# A nanobody against the β-sheet of ribosomal protein bS6

The nanobody covered a β-sheet face and the adjoining loops of cyanobacterial bS6, a protein of the small ribosomal subunit. This surface mixed exposed nonpolar side chains with tyrosines and charged groups.

Target sequence: MTHDPYYETMYILRPDIPEEEVESHLTKYRDMLVEAGAEVLDNQMRGKRRLAYPIAKHKEGIYVQLSHNGDGQHVAVLEKAMRLSEDVIRYLTVKQEGPLPAPRVMPGSEAAQQQQAEAAASAD

Starting nanobody: QLQLVESGGGLVQAGGSMRLSCAASRNSLFEFTGWHRQAPGKQRELVAKILLGIITYADSVKGRFTISRDNTKNTVYLQMNSLKVEDTAVYYCAAVTMDDNTLYWGQGTQVTVSS

This is the structural model for those sequences.
């Protein structure tokens, strides 16, 4: 695990958004960061969760974690897109000191299946 | 201007427990808060954080440390159990509030774990 600093953006989508549209947001912001010259370190849907306080009368939202690094100007590009989105009800970017936490692996996901295969292959 | 003041540090035997507090100077809702630590000769590292309500722990402290907050007291806590000598460090709290995008840091509190 590296102790290098990185940026962490947590954004929250309105709770009634179709799942296909959630995936569209994950892809769009990842691609946007790459085009801005940034490195995408983690891009993970955290699922629907209760909000700490209501936002636009919603009591829950779909949380997405996006960790990235770059020259700092990439953050403005990302946040402008989120601010203009009708689906993003909150976002916050924090520059973190690290280390980058291990990615959460959801059961049955492509990443979990890949990790299982890798663990089985390296078990001696 | 927000000020964060850590307290609760000190000397503790290995295997013991300690609770750190981080009090904010004004009534505000925290959108981010976290505890970091810096051991001698090492880079400062994340211990635990709450970001928009999502709690994350460093792997080295999972199951031993618990972060929490009391919004009525504008205070963030770090409960540290099963302390080890390698937990010895200066612990800092950090926060971003709802009305300000600035990341604020406290001055730190020393935690020393003796064997």
């Amino acid at each position: 695990m590296t102790h290098d600093p990185y940026y962490e953006t947590m954004y929250i989508l309105r709770p009634d958004i179709p799942e296909e549209e959630v995936e569209s947001h994950l892809t769009k912001y990842r691609d946007m960061l790459v085009e801005a010259g940034a490195e995408v370190l983690d891009n993970q849907m955290r699922g629907k969760r209760r909000l700490a306080y209501p936002i636009a009368k919603h009591k829950e939202g779909i949380y997405v974690q996006l960790s990235h690094n770059g020259d700092g100007q990439h953050v403005a590009v990302l946040e402008k897109a989120m601010r203009l989105s009708e689906d993003v009800i909150r976002y916050l970017t924090v520059k973190q000191e690290g280390p980058l936490p291990a990615p959460r692996v959801m059961p049955g996901s492509e990443a979990a299946q890949q990790q299982q295969a890798e663990a089985a292959a390296s078990a001696d | 201007q927000l000020q964060l003041v850590e307290s609760g540090g000190g000397l503790v035997q290995a295997g013991g427990s300690m609770r750190l507090s981080c009090a904010a100077s004004r009534n505000s809702l925290f959108e981010f808060t976290g505890w970091h630590r810096q051991a001698p000769g090492k880079q400062r590292e994340l211990v635990a954080k709450i970001l928009l309500g999502i709690i994350t722990y460093a792997d080295s402290v999972k199951g031993r440390f618990t972060i929490s907050r009391d919004n009525t007291k504008n205070t963030v806590y770090l409960q540290m159990n099963s302390l080890k000598v390698e937990d010895t460090a200066v612990y800092y709290c950090a926060a971003v509030t709802m009305d300000d995008n600035t990341l604020y840091w406290g001055q730190g509190t020393q935690v020393t774990v003796s064997s």

On the target, Met10, Leu92 and Val94 formed a hydrophobic patch, with Glu8, Tyr53, Arg90 and Glu97 around it. The binder met this surface with its three complementarity-determining regions (CDRs) and part of its framework. Residues are numbered sequentially along each chain, not by an antibody scheme.

All structures and binding outcomes described here were computed, not measured. Each variant was made from, and compared with, the best design so far, called the incumbent.

## 1. E31W

With E31W in CDR1, predicted affinity fell sharply. The binder's Glu31 had formed a hydrogen bond to target Tyr53 and a salt bridge with Arg90. Tryptophan is bulky and uncharged, which may explain why the variant could not be placed reliably on the target.

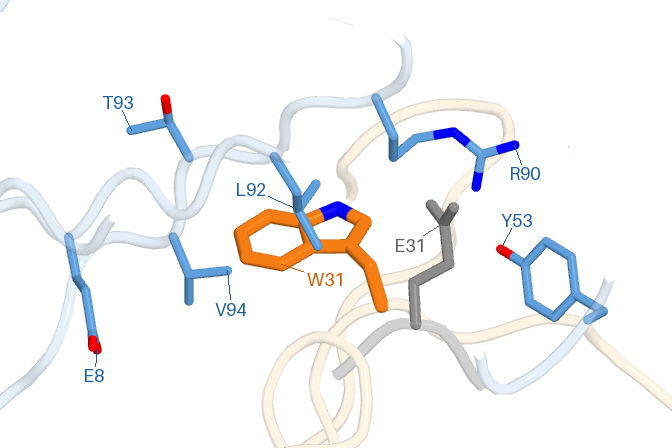
E31W overlaid on the earlier pose near target Tyr53 and Arg90, with the old side chain gray, the new one orange and target residues blue. In every panel, a dashed line is a polar contact in that particular model; the text follows the consensus of the predictions, so the two can differ.

## 2. I54W

The CDR2 substitution I54W left predicted binding essentially unchanged and was not kept. Tryptophan preserved isoleucine's packing against target Met10, Arg49 and Tyr63, reached Arg46, Glu110 and Ala111, and hydrogen-bonded to Gln114. However, hydrogen bonds from binder Glu31 to target Tyr53 and from binder Leu46 to target Gly98 disappeared, perhaps offsetting the gains.

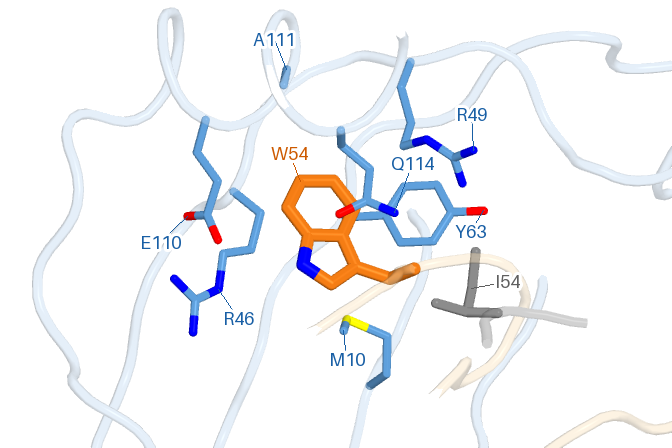
I54W among target Met10, Arg49, Tyr63 and Gln114.

## 3. L51W and N101M

Pairing L51W in CDR2 with N101M in CDR3 greatly reduced predicted binding. Leu51 had nestled against target Glu8, Met10 and Leu92, whereas Asn101 only grazed Leu92. No dependable binding arrangement emerged. Crowding by tryptophan is a plausible cause, although neither substitution was tested alone.

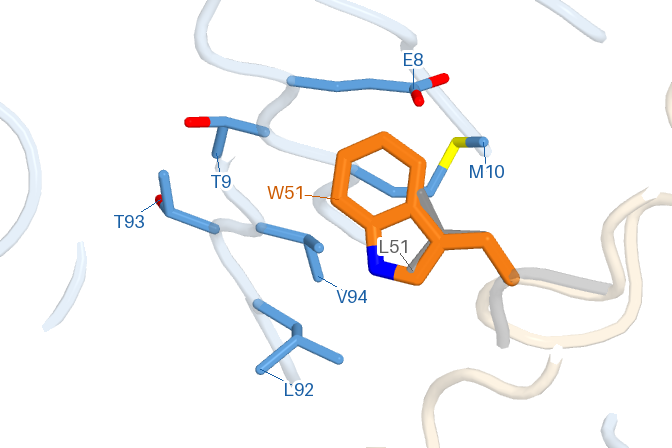
L51W overlaid on the earlier pose beside target Glu8, Met10 and Leu92.

## 4. E31D and L52T

E31D in CDR1 and L52T in CDR2 together caused a steep fall in predicted affinity. Leu52 had lain against target Met10, Arg90 and Leu92, and the smaller, polar threonine would probably cover them less well. Aspartate kept the charge of Glu31 but shortened its reach. The modelled complex was too uncertain to show which mattered.

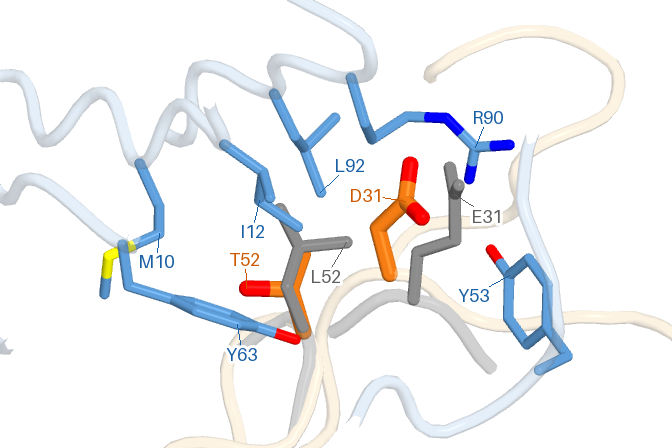
L52T and E31D overlaid on the earlier pose, with target Met10, Tyr53, Arg90 and Leu92.

## 5. E31D and L103F

When E31D was combined with L103F in CDR3, predicted binding was reduced. Asp31 kept both polar links to target Tyr53 and Arg90, hinting that L52T had been the larger problem in variant 4. Leu103 had brushed target Lys95, while Phe103 settled on Val94. Elsewhere, contacts with target Gln96, Gly98 and Pro101 were lost, possibly because the binder shifted.

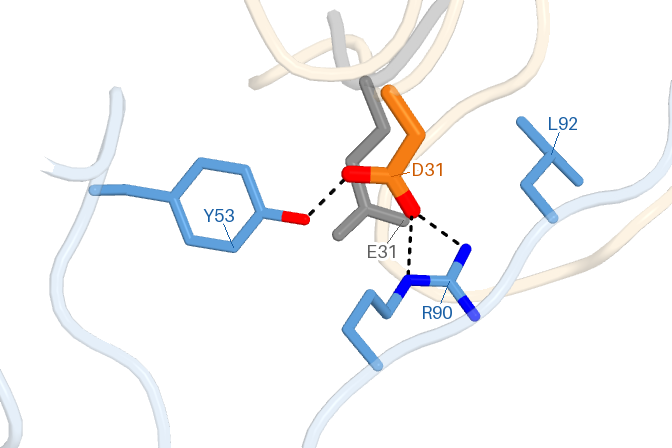
E31D near target Tyr53 and Arg90, with the old binder overlaid on the new pose.

## 6. E31M

E31M lowered predicted affinity severely and left the binder's placement uncertain. Methionine is about as long as glutamate but cannot form a salt bridge with target Arg90. Taken with the tryptophan and aspartate variants, this suggested that negative charge mattered at this CDR1 position.

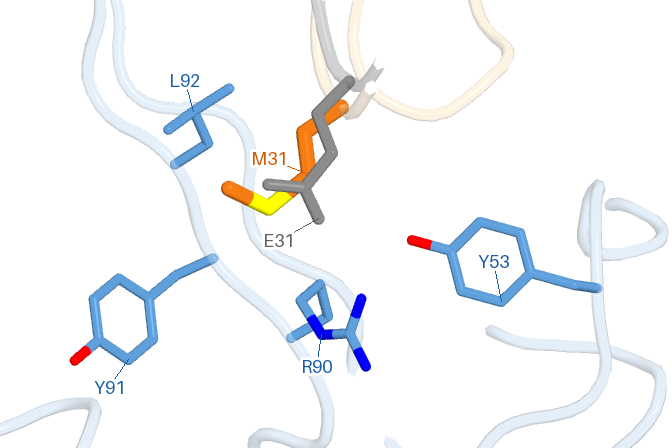
E31M beside target Tyr53, Arg90 and Leu92.

## 7. N101L

After N101L in CDR3, predicted binding was about the same, and the starting design remained the incumbent. A glancing contact with target Leu92 gave way to an equally faint one with Arg90, so the leucine apparently found little surface to bury.

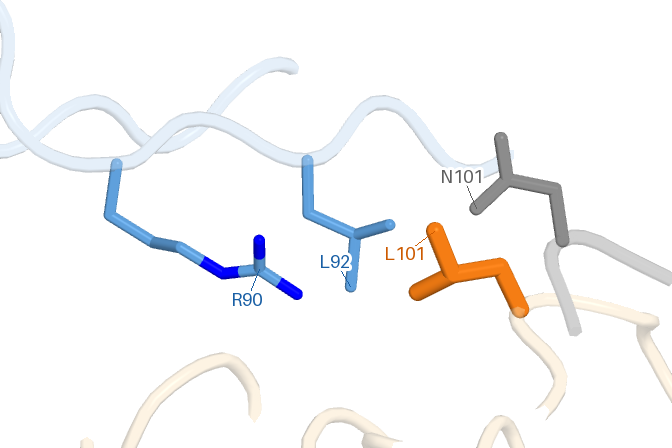
N101L near target Arg90 and Leu92.

## 8. F32Y and T56D

With F32Y in CDR1 and T56D in CDR2, predicted affinity rose, and this variant became the incumbent. Phe32 had rested on target Val94 and Gln96. Tyrosine, which adds a hydroxyl to the ring, kept the Val94 contact and hydrogen-bonded to Gln96. Binder position 56 traded packing on target Pro101 for a salt bridge with Arg46.

These polar links seemingly outweighed the loss of binder Leu46's backbone bond to target Gly98 and binder Trp105's contact with target Glu97. The two substitutions' contributions could not be separated.

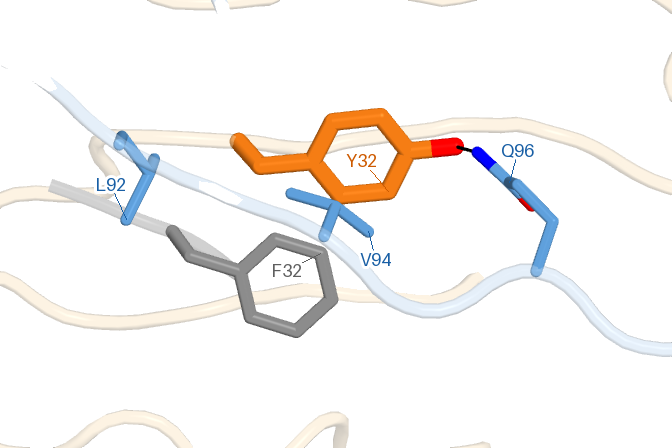
F32Y with target Leu92, Val94 and Gln96.

## 9. Y32A and K49T

Y32A in CDR1 plus K49T in CDR2 reduced predicted binding drastically, and no trustworthy complex was obtained. Alanine removed the side chain that had engaged target Val94 and Gln96, while threonine removed the charge paired with target Glu8. Either loss could have been responsible.

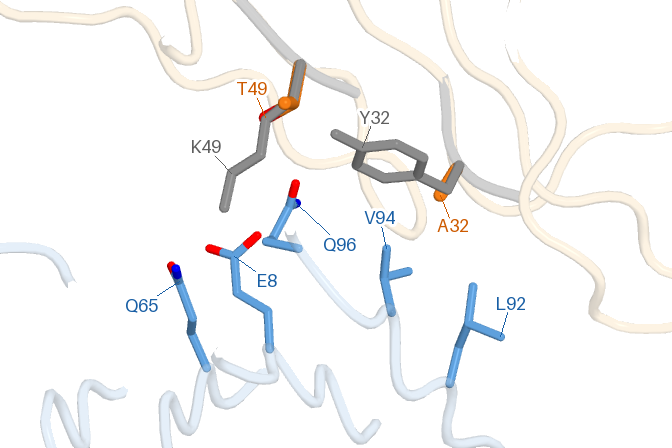
K49T and Y32A overlaid on the earlier pose near target Glu8, Val94 and Gln96.

## 10. Y32H and D56Y

Introducing Y32H and D56Y sent predicted affinity far below the incumbent's. Histidine's smaller, more polar ring may not have spanned target Val94 and Gln96, and tyrosine could not replace aspartate's salt bridge with target Arg46. With the binder's orientation unresolved, both explanations remained tentative.

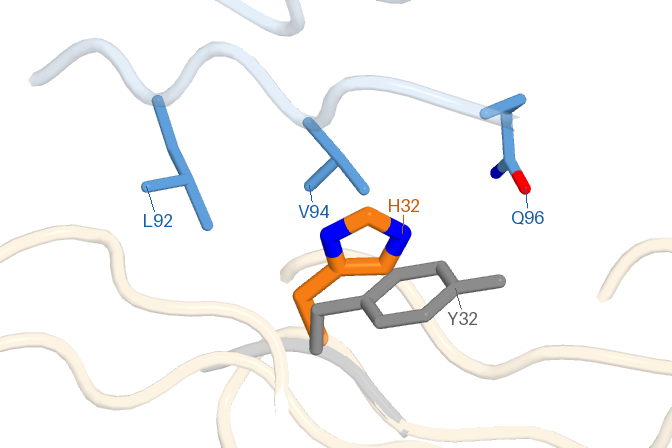
Y32H overlaid on the earlier pose beside target Val94 and Gln96.

## 11. L51I and D56T

Two CDR2 substitutions, L51I and the reversion D56T, reduced predicted binding. Isoleucine, which branches closer to the backbone than leucine, still met target Glu8 and Met10 but lost Leu92. Thr56 only skimmed target Arg46, where aspartate had formed a salt bridge. Both losses probably contributed.

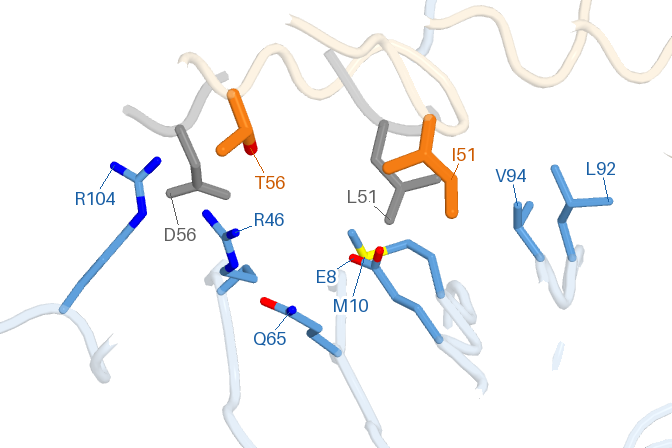
L51I and D56T with target Glu8, Met10, Arg46 and Leu92.

## 12. L29I

L29I in CDR1 improved predicted binding and was carried forward. Leucine had scarcely reached target Tyr53, whereas isoleucine packed against it. In the framework, binder Leu46 also gained contact with target Gln96 and recovered its backbone hydrogen bond to Gly98. Because leucine and isoleucine are isomers, the benefit likely came from shape.

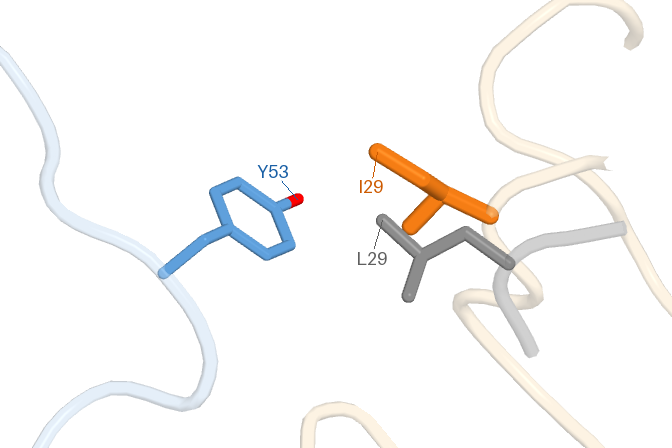
L29I next to target Tyr53.

## 13. Y32K and D56T

On combining Y32K with D56T, predicted affinity fell steeply, and the variant had no well-defined position on the target. It lacked both the ring over target Val94 and the acid facing Arg46. Variant 11 had still docked with Thr56, which cast suspicion on the lysine without isolating it.

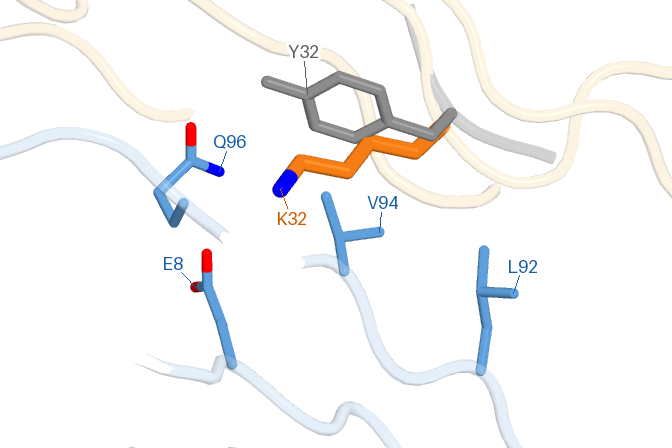
Y32K overlaid on the earlier pose near target Glu8, Val94 and Gln96.

## 14. L52Y and D56I

The CDR2 pair L52Y and D56I left predicted binding much reduced. In the incumbent, Leu52 fitted among target Met10, Ile12, Arg90 and Leu92, where tyrosine may have been too large. Isoleucine at binder position 56 offered no charge to target Arg46. The new contacts could not be modelled reliably.

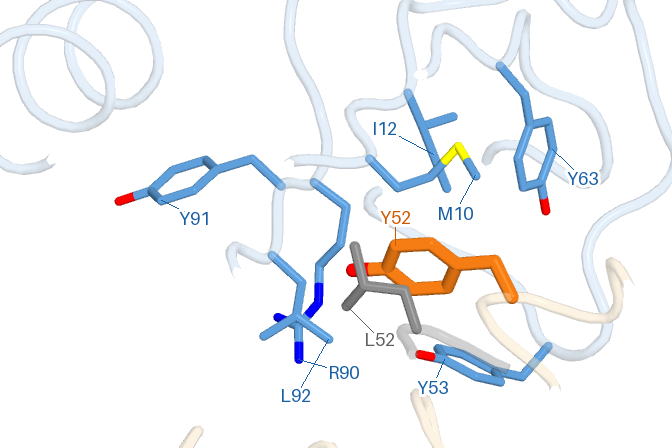
L52Y among target Met10, Ile12, Arg90 and Leu92.

## 15. F30L and N101R

F30L in CDR1 and N101R in CDR3 raised predicted affinity, and both passed into the new incumbent. Where Asn101 had grazed target Leu92, the longer arginine lay against it and hydrogen-bonded to the backbone of Tyr91. Binder Leu52 and Val96 also gained contacts with target Tyr91 and Leu92, respectively.

Neither residue at binder position 30 touched the target consistently. The contacts therefore pointed toward arginine, but an indirect effect of F30L could not be excluded.

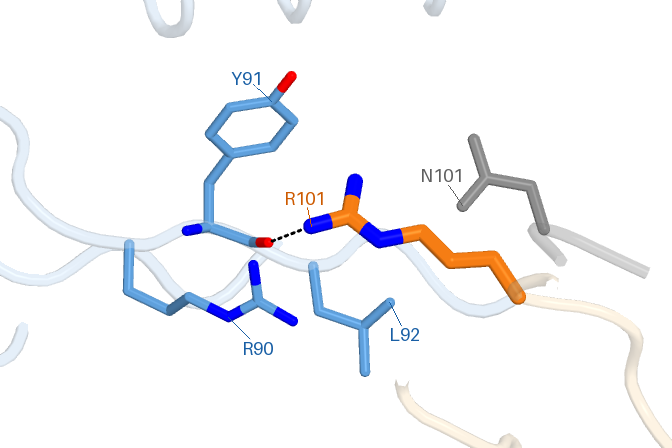
N101R beside target Arg90, Tyr91 and Leu92.

## 16. I29T and K49R

With I29T in CDR1 and K49R in CDR2, predicted affinity fell. Arg49 preserved lysine's salt bridge with target Glu8 and added hydrogen bonds to Tyr6 and Gln96, but Thr29 nearly lost touch with target Tyr53. The lost packing may have cost more than the new bonds supplied, since polar groups must shed water to pair.

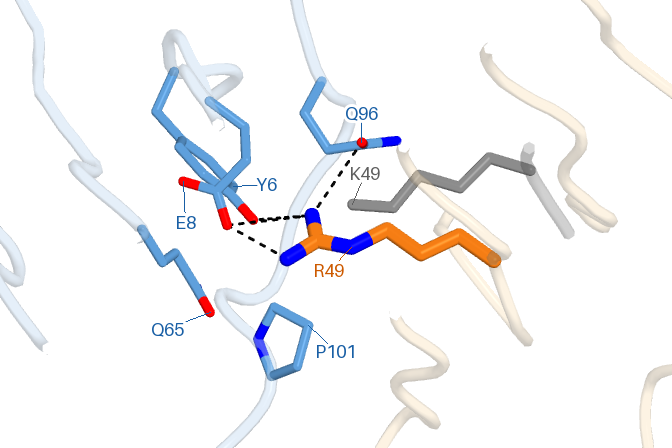
K49R with target Tyr6, Glu8 and Gln96.

## 17. Y32F and L51Y

The reversion Y32F, together with L51Y, strongly reduced predicted binding. Phe32 still touched target Val94 and Gln96 but lost the hydrogen bond. Tyr51 kept leucine's partners, target Glu8, Met10 and Leu92, bonded to their backbone and reached Val94. Meanwhile, the binder's framework lost links from His36 to target Glu97 and from Leu46 to target Gln96 and Gly98. Accommodating the larger ring may have displaced that part of the interface.

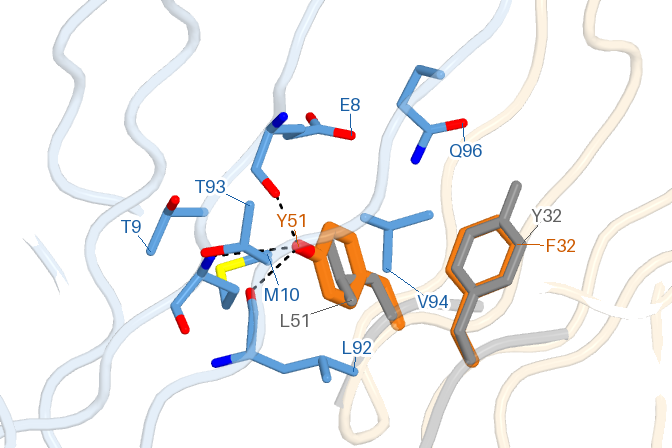
L51Y and Y32F with target Glu8, Met10, Leu92, Val94 and Gln96.

## What this target wants from a binder

The best design was variant 15, carrying L29I, F30L, F32Y, T56D and N101R. Its predicted binding was greatly improved over the start, and its interface was modelled with confidence.

Final nanobody: QLQLVESGGGLVQAGGSMRLSCAASRNSILEYTGWHRQAPGKQRELVAKILLGIIDYADSVKGRFTISRDNTKNTVYLQMNSLKVEDTAVYYCAAVTMDDRTLYWGQGTQVTVSS

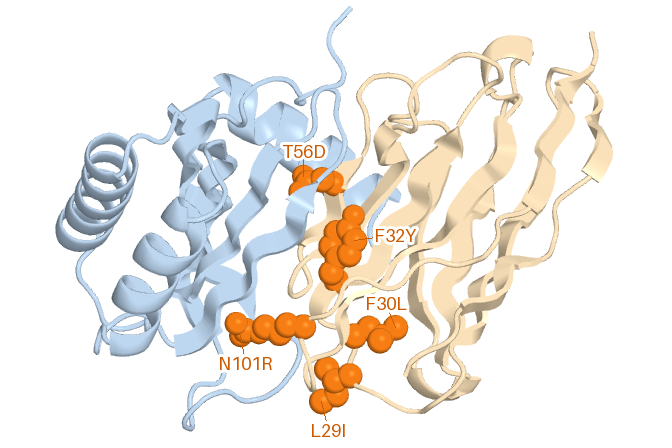
The whole final complex, with the target pale blue, the binder pale orange and side chains that differ from the start as orange spheres.

The predictions favored a hydrophobic center, with binder Leu51 and Leu52 over target Met10 and Leu92. Nearby, they favored Tyr32 to cover target Val94 and bond to Gln96, and Ile29 to pack against target Tyr53.

Around that center, the preferred design matched charges: binder Glu31 with target Arg90, binder Lys49 with target Glu8, and binder Asp56 with target Arg46 and Arg104, despite lying near Glu8. Its long Arg101 reached the backbone of target Tyr91, while its framework held the target's Gln96 to Gly98 segment.

The predictions argued against uncharged residues at binder position 31. Less directly, because the substitutions came in pairs, they disfavored aromatic rings at 51 or 52, threonine at 29, 49 or 52, alanine, histidine or lysine at 32, and loss of the acid at 56. Extra contacts from a larger side chain were no assurance of higher predicted affinity, especially when others were lost elsewhere.